The target is the molybdopterin synthase subunit MoaD from an unclassified Alteromonas.

Target sequence: MNVTVKTFAQLREITQEGCFTLTLPDNATNMGDVISLLKSRSNNWAQALGASNSEKVDMGSNSNVLMARNQQLCDTKTLIQAGDELAFFPPVTGG

Starting minibinder sequence: SEPELSDEELEAIVREILAREGGYAAFLQLFKTLRSREQRRRLLRAYFRRLREKNPDFKGFDEDDVDFYSPLIEQEVAQ

Predicted structure:
Amino acid sequence: MNVTVKTFAQLREITQEGCFTLTLPDNATNMGDVISLLKSRSNNWAQALGASNSEKVDMGSNSNVLMARNQQLCDTKTLIQAGDELAFFPPVTGG
Amino acid sequence: SEPELSDEELEAIVREILAREGGYAAFLQLFKTLRSREQRRRLLRAYFRRLREKNPDFKGFDEDDVDFYSPLIEQEVAQ
């Protein structure tokens, strides 16, 4: 199934991908599955979504990432459907 | 009717808010008091511009993000 993924603010700069279509395997059901697929999509995505690889701590980056499904805040357990628009973005408290 | 602030007035207010500790909290209080969606978007644009002026190497929270973030902040202050 296909969903649209969008990134905003610093996440757009880190991932280098602001808007694209992601094809999910047929057994994907929730946002956590999407996050796992995105973390393996590139090193930039692994960094953006809080890579916890032991290498390094990543640099003072925005460690909080918010997510929304169809413009409503959601979490990793949120179920997803074909055609959804999924957004990843930092909170505005960064300064 | 609510008085409309000019862009210069909004930027001056944002500069004062961000000069204080807890500047985001003060920004949210002002955002909550505005009734017009347009004035809320103008305030958020001024806030993002001020964040970038304080840190010239910062490359996020630009004009293209205003339309995405404004409705989310509206939901936050409505709670």
């Amino acid at each position: 199934m296909n969903v649209t993924v969008k990134t905003f603010a610093q996440l757009r700069e880190i991932t280098q991908e602001g808007c694209f279509t992601l094809t999910l395997p047929d057994n994907a059901t929730n946002m956590g599955d999407v996050i796992s697929l995105l973390k393996s999509r590139s090193n930039n995505w692994a960094q953006a979504l809080g890579a916890s690889n032991s290498e390094k701590v990543d640099m003072g980056s925005n460690s909080n990432v918010l997510m929304a499904r169809n413009q409503q805040l959601c979490d990793t357990k949120t179920l997803i459907q074909a055609g959804d628009e999924l957004a990843f973005f930092p909170p505005v408290t960064g300064g | 009717s609510e008085p409309e602030l000019s862009d210069e007035e909004l930027e001056a207010i944002v500069r004062e808010i961000l000069a204080r500790e807890g500047g985001y909290a003060a920004f949210l209080q002002l955002f909550k008091t505005l009734r017009s969606r347009e004035q809320r978007r103008r305030l958020l644009r001024a806030y993002f511009r001020r964040l970038r002026e304080k840190n010239p190497d910062f490359k996020g929270f630009d004009e293209d993000d205003v339309d995405f973030y404004s409705p989310l902040i509206e939901q936050e202050v409505a709670q």

Nothing here has been assayed, and all structures and effects on binding are model predictions.

## Mutant 1

Changing the binder's tyrosine 24 to methionine and leucine 51 to serine gives a far poorer predicted binder than the starting design, which remains the baseline. Tyr24, in helix 2, originally packs against the target's loop residues Val92 and Thr93, while Leu51, in helix 3, only grazes target Gly95. The mutant has no reliable pose. Losing the aromatic ring may matter, as may putting a small polar residue in helix 3, but the effects cannot be separated.

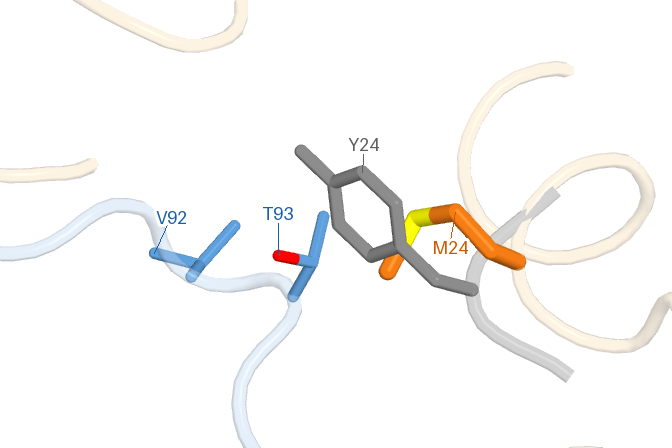
Tyrosine 24 to methionine, laid onto the baseline pose near target Val92 and Thr93, with the old side chain gray, the new one orange and target residues blue. Each close-up shows one of several predicted models, with close polar atoms joined by dashes; the description keeps to bonds found in a majority of the models.

## Mutant 2

With phenylalanine 68 changed to leucine, the design ranks far worse. From helix 4, the baseline's Phe68 rests on target Phe8, Ala87 and Phe89, a hydrophobic patch on the strands. The mutant cannot be placed with confidence. Leucine is also hydrophobic, so the patch probably needs the reach and flat face of a ring.

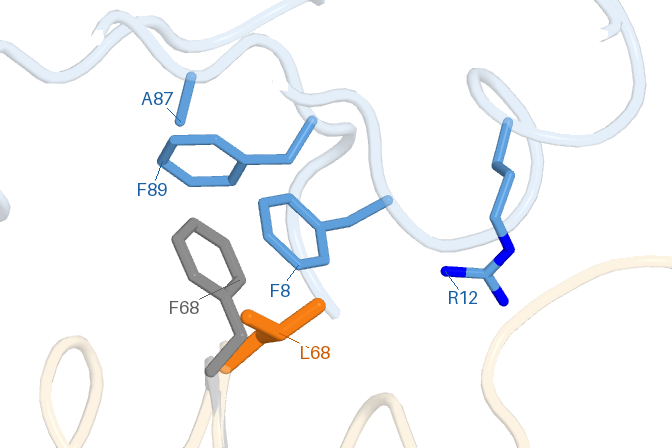
Phenylalanine 68 to leucine, laid onto the baseline pose with target Phe8, Arg12, Ala87 and Phe89.

## Mutant 3

Tyrosine 24 to asparagine ranks worse than the baseline. Asn24 still packs on target Thr93 and adds a hydrogen bond to its backbone, but no longer reaches Val92. Elsewhere, binder Tyr47 picks up Val92 and binder Gln75 bonds to the backbone of target Leu73. These gains apparently do not replace the cover given by the tyrosine ring.

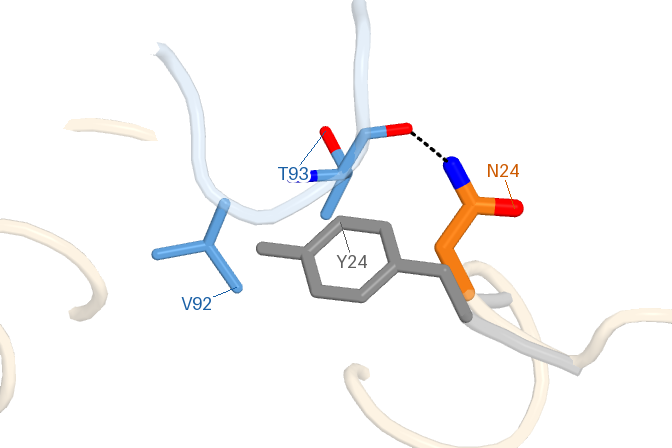
Tyrosine 24 to asparagine, with target Val92 and Thr93.

## Mutant 4

A far poorer predicted binder results from changing isoleucine 73 to tyrosine. The baseline's Ile73, in helix 4, makes only glancing contact with target Val92, and the mutant's placement is uncertain. So little contact does not explain the loss, though the larger ring might crowd the interface or the binder's own helices.

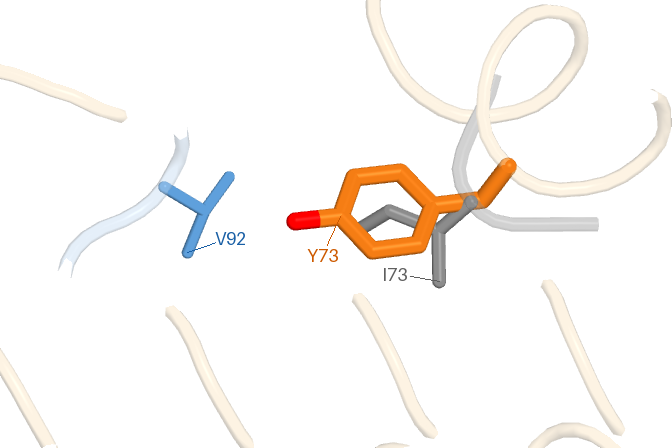
Isoleucine 73 to tyrosine, with target Val92.

## Mutant 5

Leucine 51 to glutamine leaves the ranking about level, and the baseline stands. The binder's Leu51 brushes target Gly95, and Gln51 brushes Gly94 instead. Binder Phe58 moves from target Gln10 to Val92, Tyr69 loses target Ala9, and Asp62 is no longer close to the like charge of target Glu13. Position 51 seems peripheral enough to accept this polar side chain.

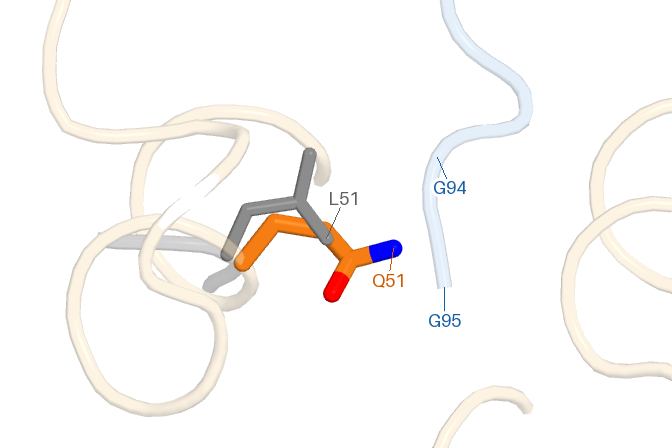
Leucine 51 to glutamine, with target Gly94 and Gly95.

## Mutant 6

Together, phenylalanine 61 to alanine and phenylalanine 68 to glycine rank far worse. In the baseline, the loop residue Phe61 packs on target Ala9, Pro90 and Val92, and Phe68 covers the strand patch. Without both rings, no dependable pose emerges. Glycine may also loosen helix 4, and since mutant 2 shows that altering position 68 can be enough, the cost of Ala61 is unknown.

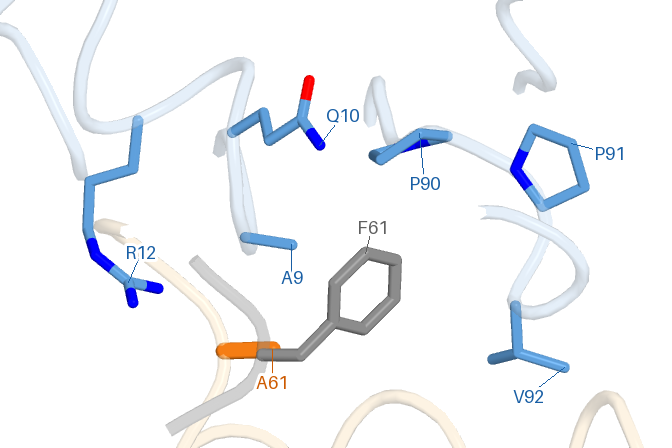
Phenylalanine 61 to alanine, laid onto the baseline pose with target Ala9, Gln10, Arg12, Pro90, Pro91 and Val92.

## Mutant 7

The change of tyrosine 69 to glutamate makes a much poorer predicted binder. Tyr69, in helix 4, packs against target Ala9, Phe89 and Val92 and hydrogen-bonds to the backbone of Pro90. The mutant finds no convincing pose. Glutamate would bring a charge onto a nonpolar surface, and it has neither the ring nor the hydroxyl donor that seem to suit this site.

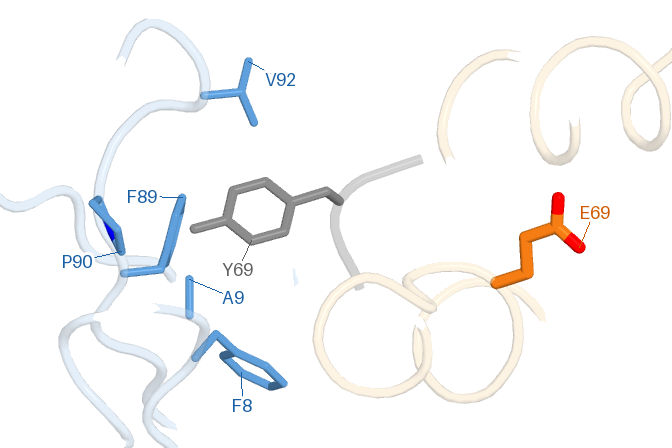
Tyrosine 69 to glutamate, laid onto the baseline pose with target Phe8, Ala9, Phe89, Pro90 and Val92.

## Mutant 8

Phenylalanine 48 to isoleucine, paired with phenylalanine 61 to methionine, ranks worse. Both original rings touch target Val92, Phe48 from helix 3 and Phe61 from the loop, where it also meets target Ala9 and Pro90. The new contacts are unknown because the pose is uncertain. Both replacements are hydrophobic, which suggests that shape matters at one or both positions.

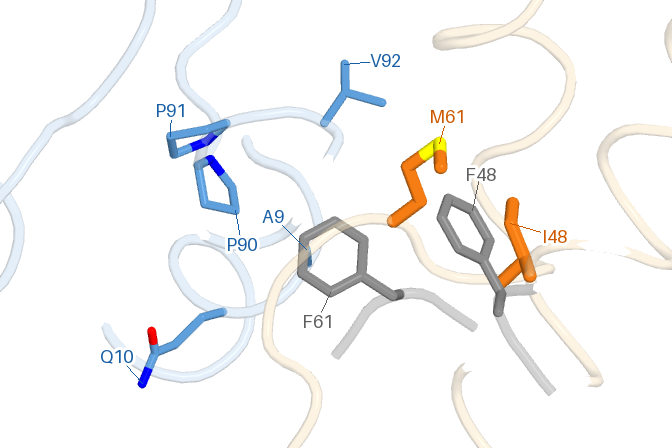
Phenylalanine 61 to methionine and phenylalanine 48 to isoleucine, with target Ala9, Gln10, Pro90, Pro91 and Val92.

## Mutant 9

The design ranks far worse when aspartate 65 becomes glutamate and leucine 72 becomes valine. In helix 4 of the baseline, Asp65 packs on target Ala9, hydrogen-bonds to its backbone and forms a salt bridge with target Arg12. Leu72 lies against target Phe89. The mutant lacks a trustworthy pose, perhaps because the longer acid overshoots its partners, the shorter valine falls short of the ring, or both.

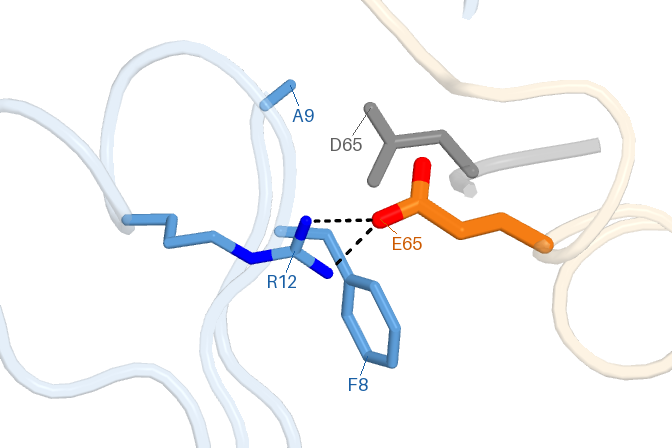
Aspartate 65 to glutamate, with target Phe8, Ala9 and Arg12.

## Mutant 10

On its own, aspartate 65 to threonine yields a far poorer predicted binder. Threonine cannot keep the salt bridge to target Arg12, and its branched side chain may not reproduce the bond to the target's Ala9 backbone. The pose is again unresolved. A short carboxylate able to serve both partners appears important here.

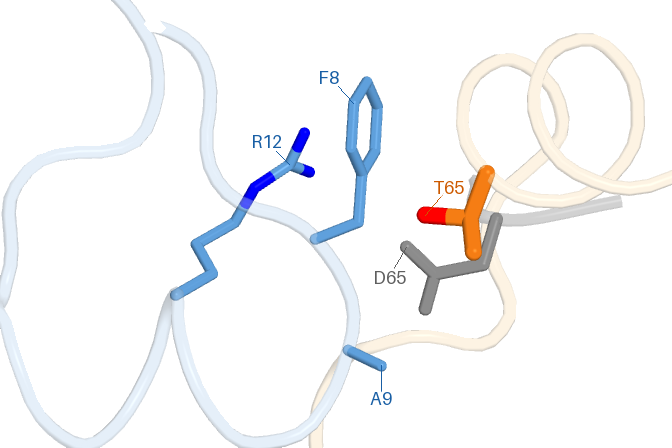
Aspartate 65 to threonine, with target Phe8, Ala9 and Arg12.

## Mutant 11

Glycine 60 to asparagine, with aspartate 64 to glutamate, ranks better and becomes the baseline. In the binder's loop, Gly60 only skims target Ala9 and Gln10, whereas Asn60 hydrogen-bonds to Gln10, packs on Glu13 and bonds through its backbone to Arg12. In helix 4, Glu64 reaches target Phe8, where Asp64 has no steady contact.

The pose also shifts. Binder Asp57 gains a backbone-to-backbone bond with target Gln10 and packs on Pro90, binder Phe58 trades Gln10 for Ala9, and Phe61 leaves target Ala9 and Val92. A closer polar fit along the loop may explain the gain, although neither change is isolated.

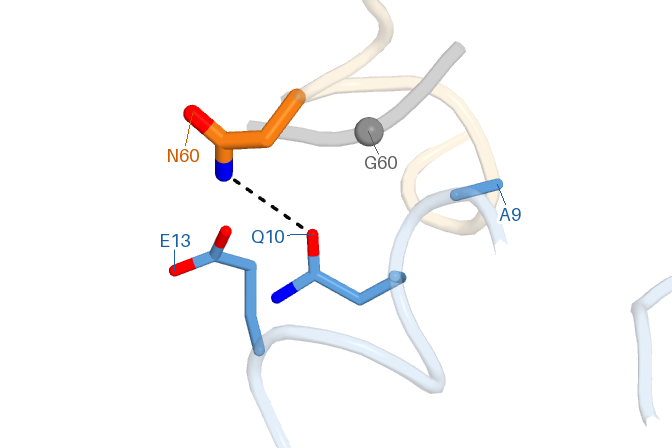
Glycine 60 to asparagine, with target Ala9, Gln10 and Glu13.

## Mutant 12

Changing aspartate 57 to alanine produces a better predicted binder, which is carried forward. This loop position keeps its backbone bond to target Gln10 and its packing on Pro90, and Ala57 now packs on Gln10 too. Binder Asn60 gains a hydrogen bond to target Glu13, while Glu64 loses target Phe8. Because the bond at position 57 uses only backbone atoms, a methyl group probably serves better than a charge held against proline.

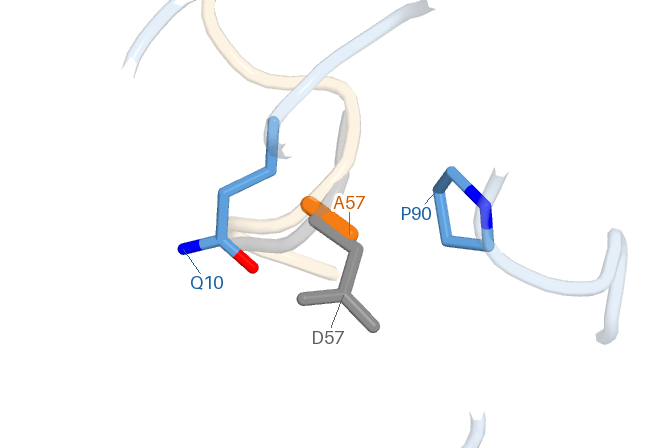
Aspartate 57 to alanine, with target Gln10 and Pro90.

## Mutant 13

Leucine 18 to phenylalanine and proline 71 to valine together rank better, and both enter the baseline. Position 18, in helix 1, has no steady target contact with either side chain. In helix 4, the binder's Val71 packs on the target's Gln71, which the proline hardly meets. Binder Asn55 gains a bond to the target's Val92 backbone, while binder Phe48 loses Val92 and Phe68 loses target Gln71. Removing a proline could make the helix more regular, but Phe18 may contribute too.

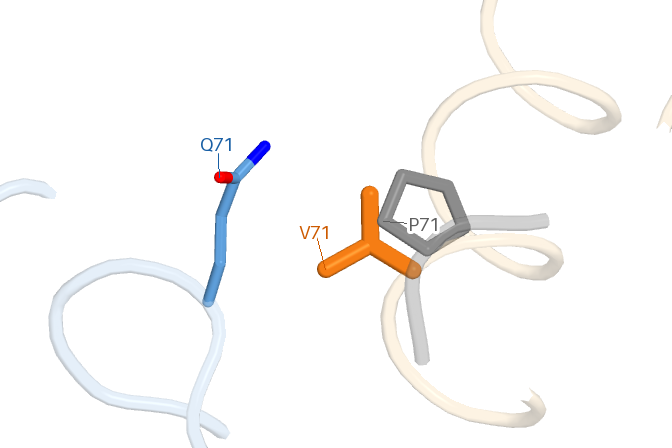
Binder proline 71 to valine, with target Gln71.

## Mutant 14

There is little difference in ranking after proline 56 to tyrosine and aspartate 62 to asparagine, so neither is kept. Both lie in the binder's loop. Tyr56 only grazes target Gln10, as the proline does, and Asn62 reduces the salt bridge with target Arg12 to a faint contact. Binder Tyr47 gains packing on target Val92. The bridge looks dispensable, unless the other differences offset its loss.

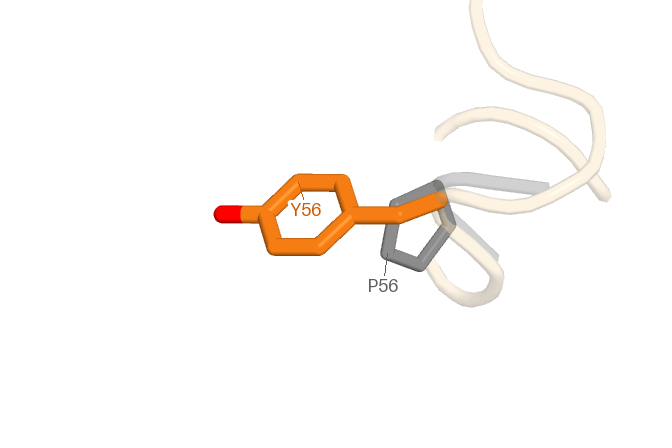
Proline 56 to tyrosine, with no target residue close enough to be drawn.

## Mutant 15

Combining asparagine 60 to serine with tyrosine 69 to leucine gives a far poorer predicted binder. Ser60 retains the asparagine's contacts with target Arg12 and Glu13. Leu69 still packs on target Phe89 and Val92 but cannot bond to the Pro90 backbone. Binder Asn55 also loses its bond to target Val92, while binder Phe18 reaches target Gly94 and Tyr24 reaches target Met59 and Gly60. The missing tyrosine is the likelier cause, in line with mutant 7, though this pair does not isolate it.

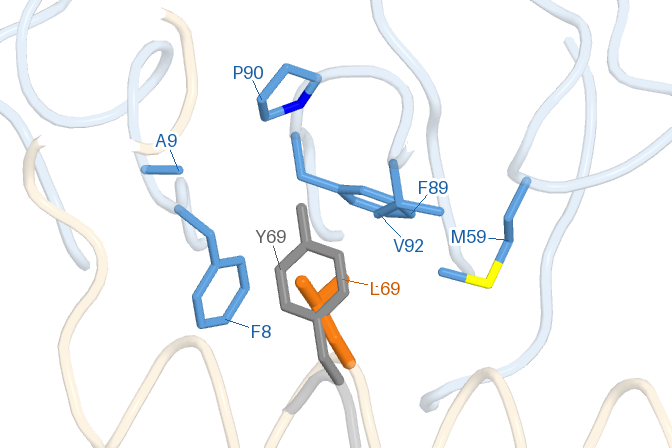
Tyrosine 69 to leucine, with target Phe8, Ala9, Met59, Phe89, Pro90 and Val92.

## Mutant 16

Proline 3 to aspartate plus glycine 22 to aspartate ranks better, and this mutant takes over as the baseline. Neither loop position holds a steady contact with the target before or after, and the rest of the interface is unchanged. The contacts therefore do not explain the gain, which might come from the binder's own conformation or overall charge.

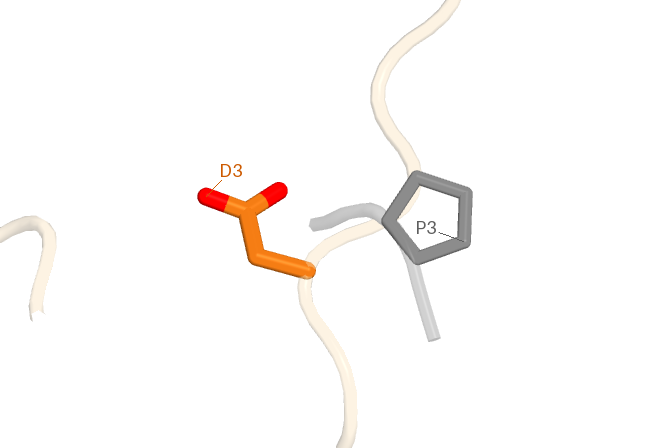
Proline 3 to aspartate, with no target residue near enough to be drawn.

## Mutant 17

With glutamate 21 changed to proline and leucine 30 to phenylalanine, the design ranks worse. Neither the loop site at 21 nor the helix 2 site at 30 steadily touches the target in either design. Even so, binder Asn55 loses its bond to target Val92 and Asp65 stops packing on target Ala9, while Glu64 regains target Phe8. A stiffer loop or a bulkier helix residue may disturb the interface indirectly.

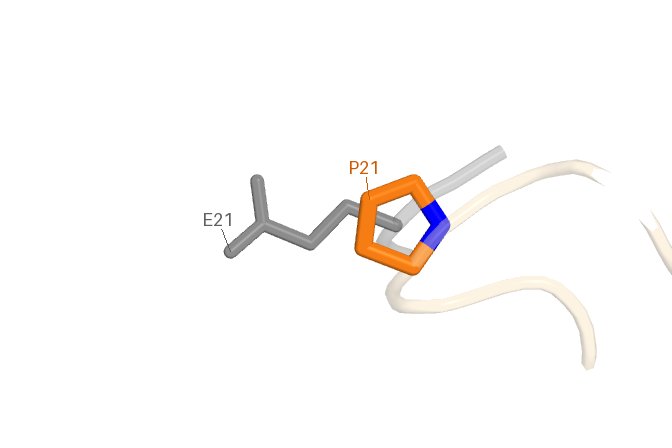
Glutamate 21 to proline, with the old binder laid onto the new pose and no target residue close enough to be drawn.

## Mutant 18

Serine 1 to glycine ranks about the same and is not adopted. The binder's first residue has no lasting target contact in either form. The bond from binder Asn55 to the target's Val92 backbone disappears, suggesting that it contributes little on its own.

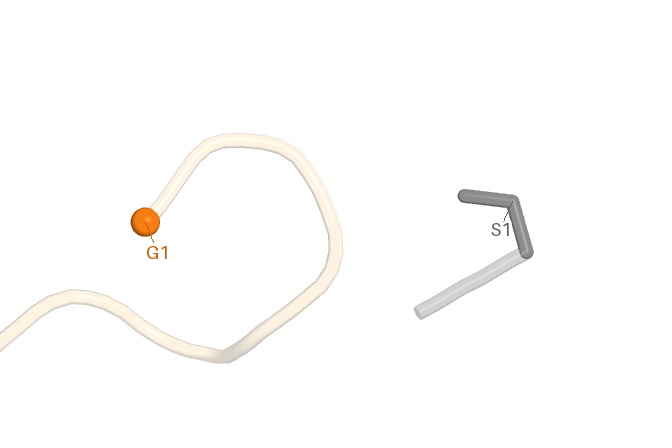
Serine 1 to glycine, with the old binder laid onto the new pose and no target residue near enough to be drawn.

## Mutant 19

Predicted binding is essentially unchanged by aspartate 62 to threonine, and the baseline is retained. Thr62 only brushes target Arg12, with which Asp62 forms a salt bridge. This single change supports the reading of mutant 14 that the bridge is optional, perhaps because binder Asp65 also pairs with that arginine.

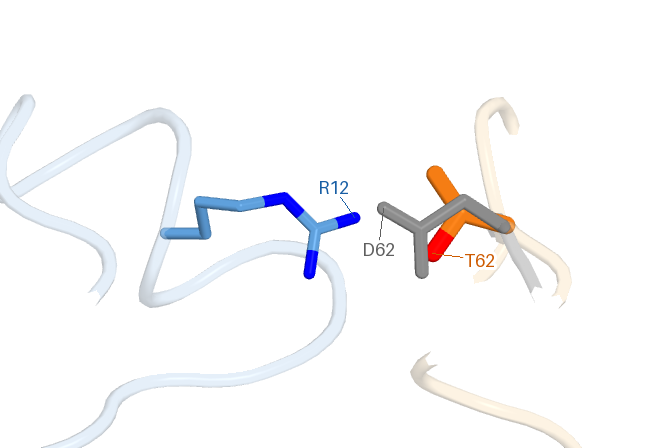
Aspartate 62 to threonine, with target Arg12.

## What the predictions favor

The best design is mutant 16, which ranks far better than the start and has a confidently predicted interface. It carries the new residues Asp3, Phe18, Asp22, Ala57, Asn60, Glu64 and Val71.

Final sequence: SEDELSDEELEAIVREIFAREDGYAAFLQLFKTLRSREQRRRLLRAYFRRLREKNPAFKNFDEEDVDFYSVLIEQEVAQ

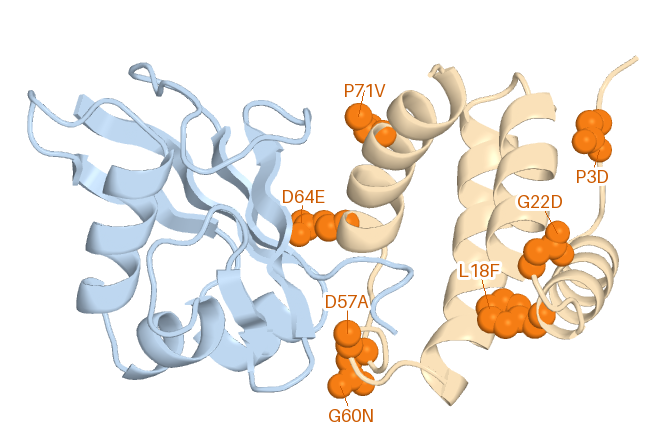
The whole final complex, with the target pale blue, the binder pale orange and side chains that differ from the start shown as orange spheres.

The predictions favor an interface carried by helix 4, with phenylalanine at 68 over target Phe8, Ala87 and Phe89, and tyrosine at 69 covering target Phe89 and Val92 while bonding to the Pro90 backbone. Aspartate at 65 ties the target's Ala9 backbone to its Arg12. Further along, binder Leu72 packs on target Phe89, and binder Val71 and Gln75 meet target Gln71, though none of these is tested alone. From helix 2, tyrosine at 24 is preferred to asparagine over target Val92 and Thr93.

In the loop before helix 4, the predictions favor alanine over aspartate at 57, beside target Gln10 and Pro90. The best design also has a small polar residue at 60 facing target Arg12 and Glu13, and a ring at 58 against target Ala9 and Pro90 through Val92. Position 62 tolerates neutral polar residues, and 51 accepts glutamine in the starting design.

The changes to avoid are replacing the rings at 24, 68 or 69, giving up the aspartate at 65, and placing a bulky tyrosine at 73. Positions away from the target also deserve care, since changes there can move the ranking in either direction.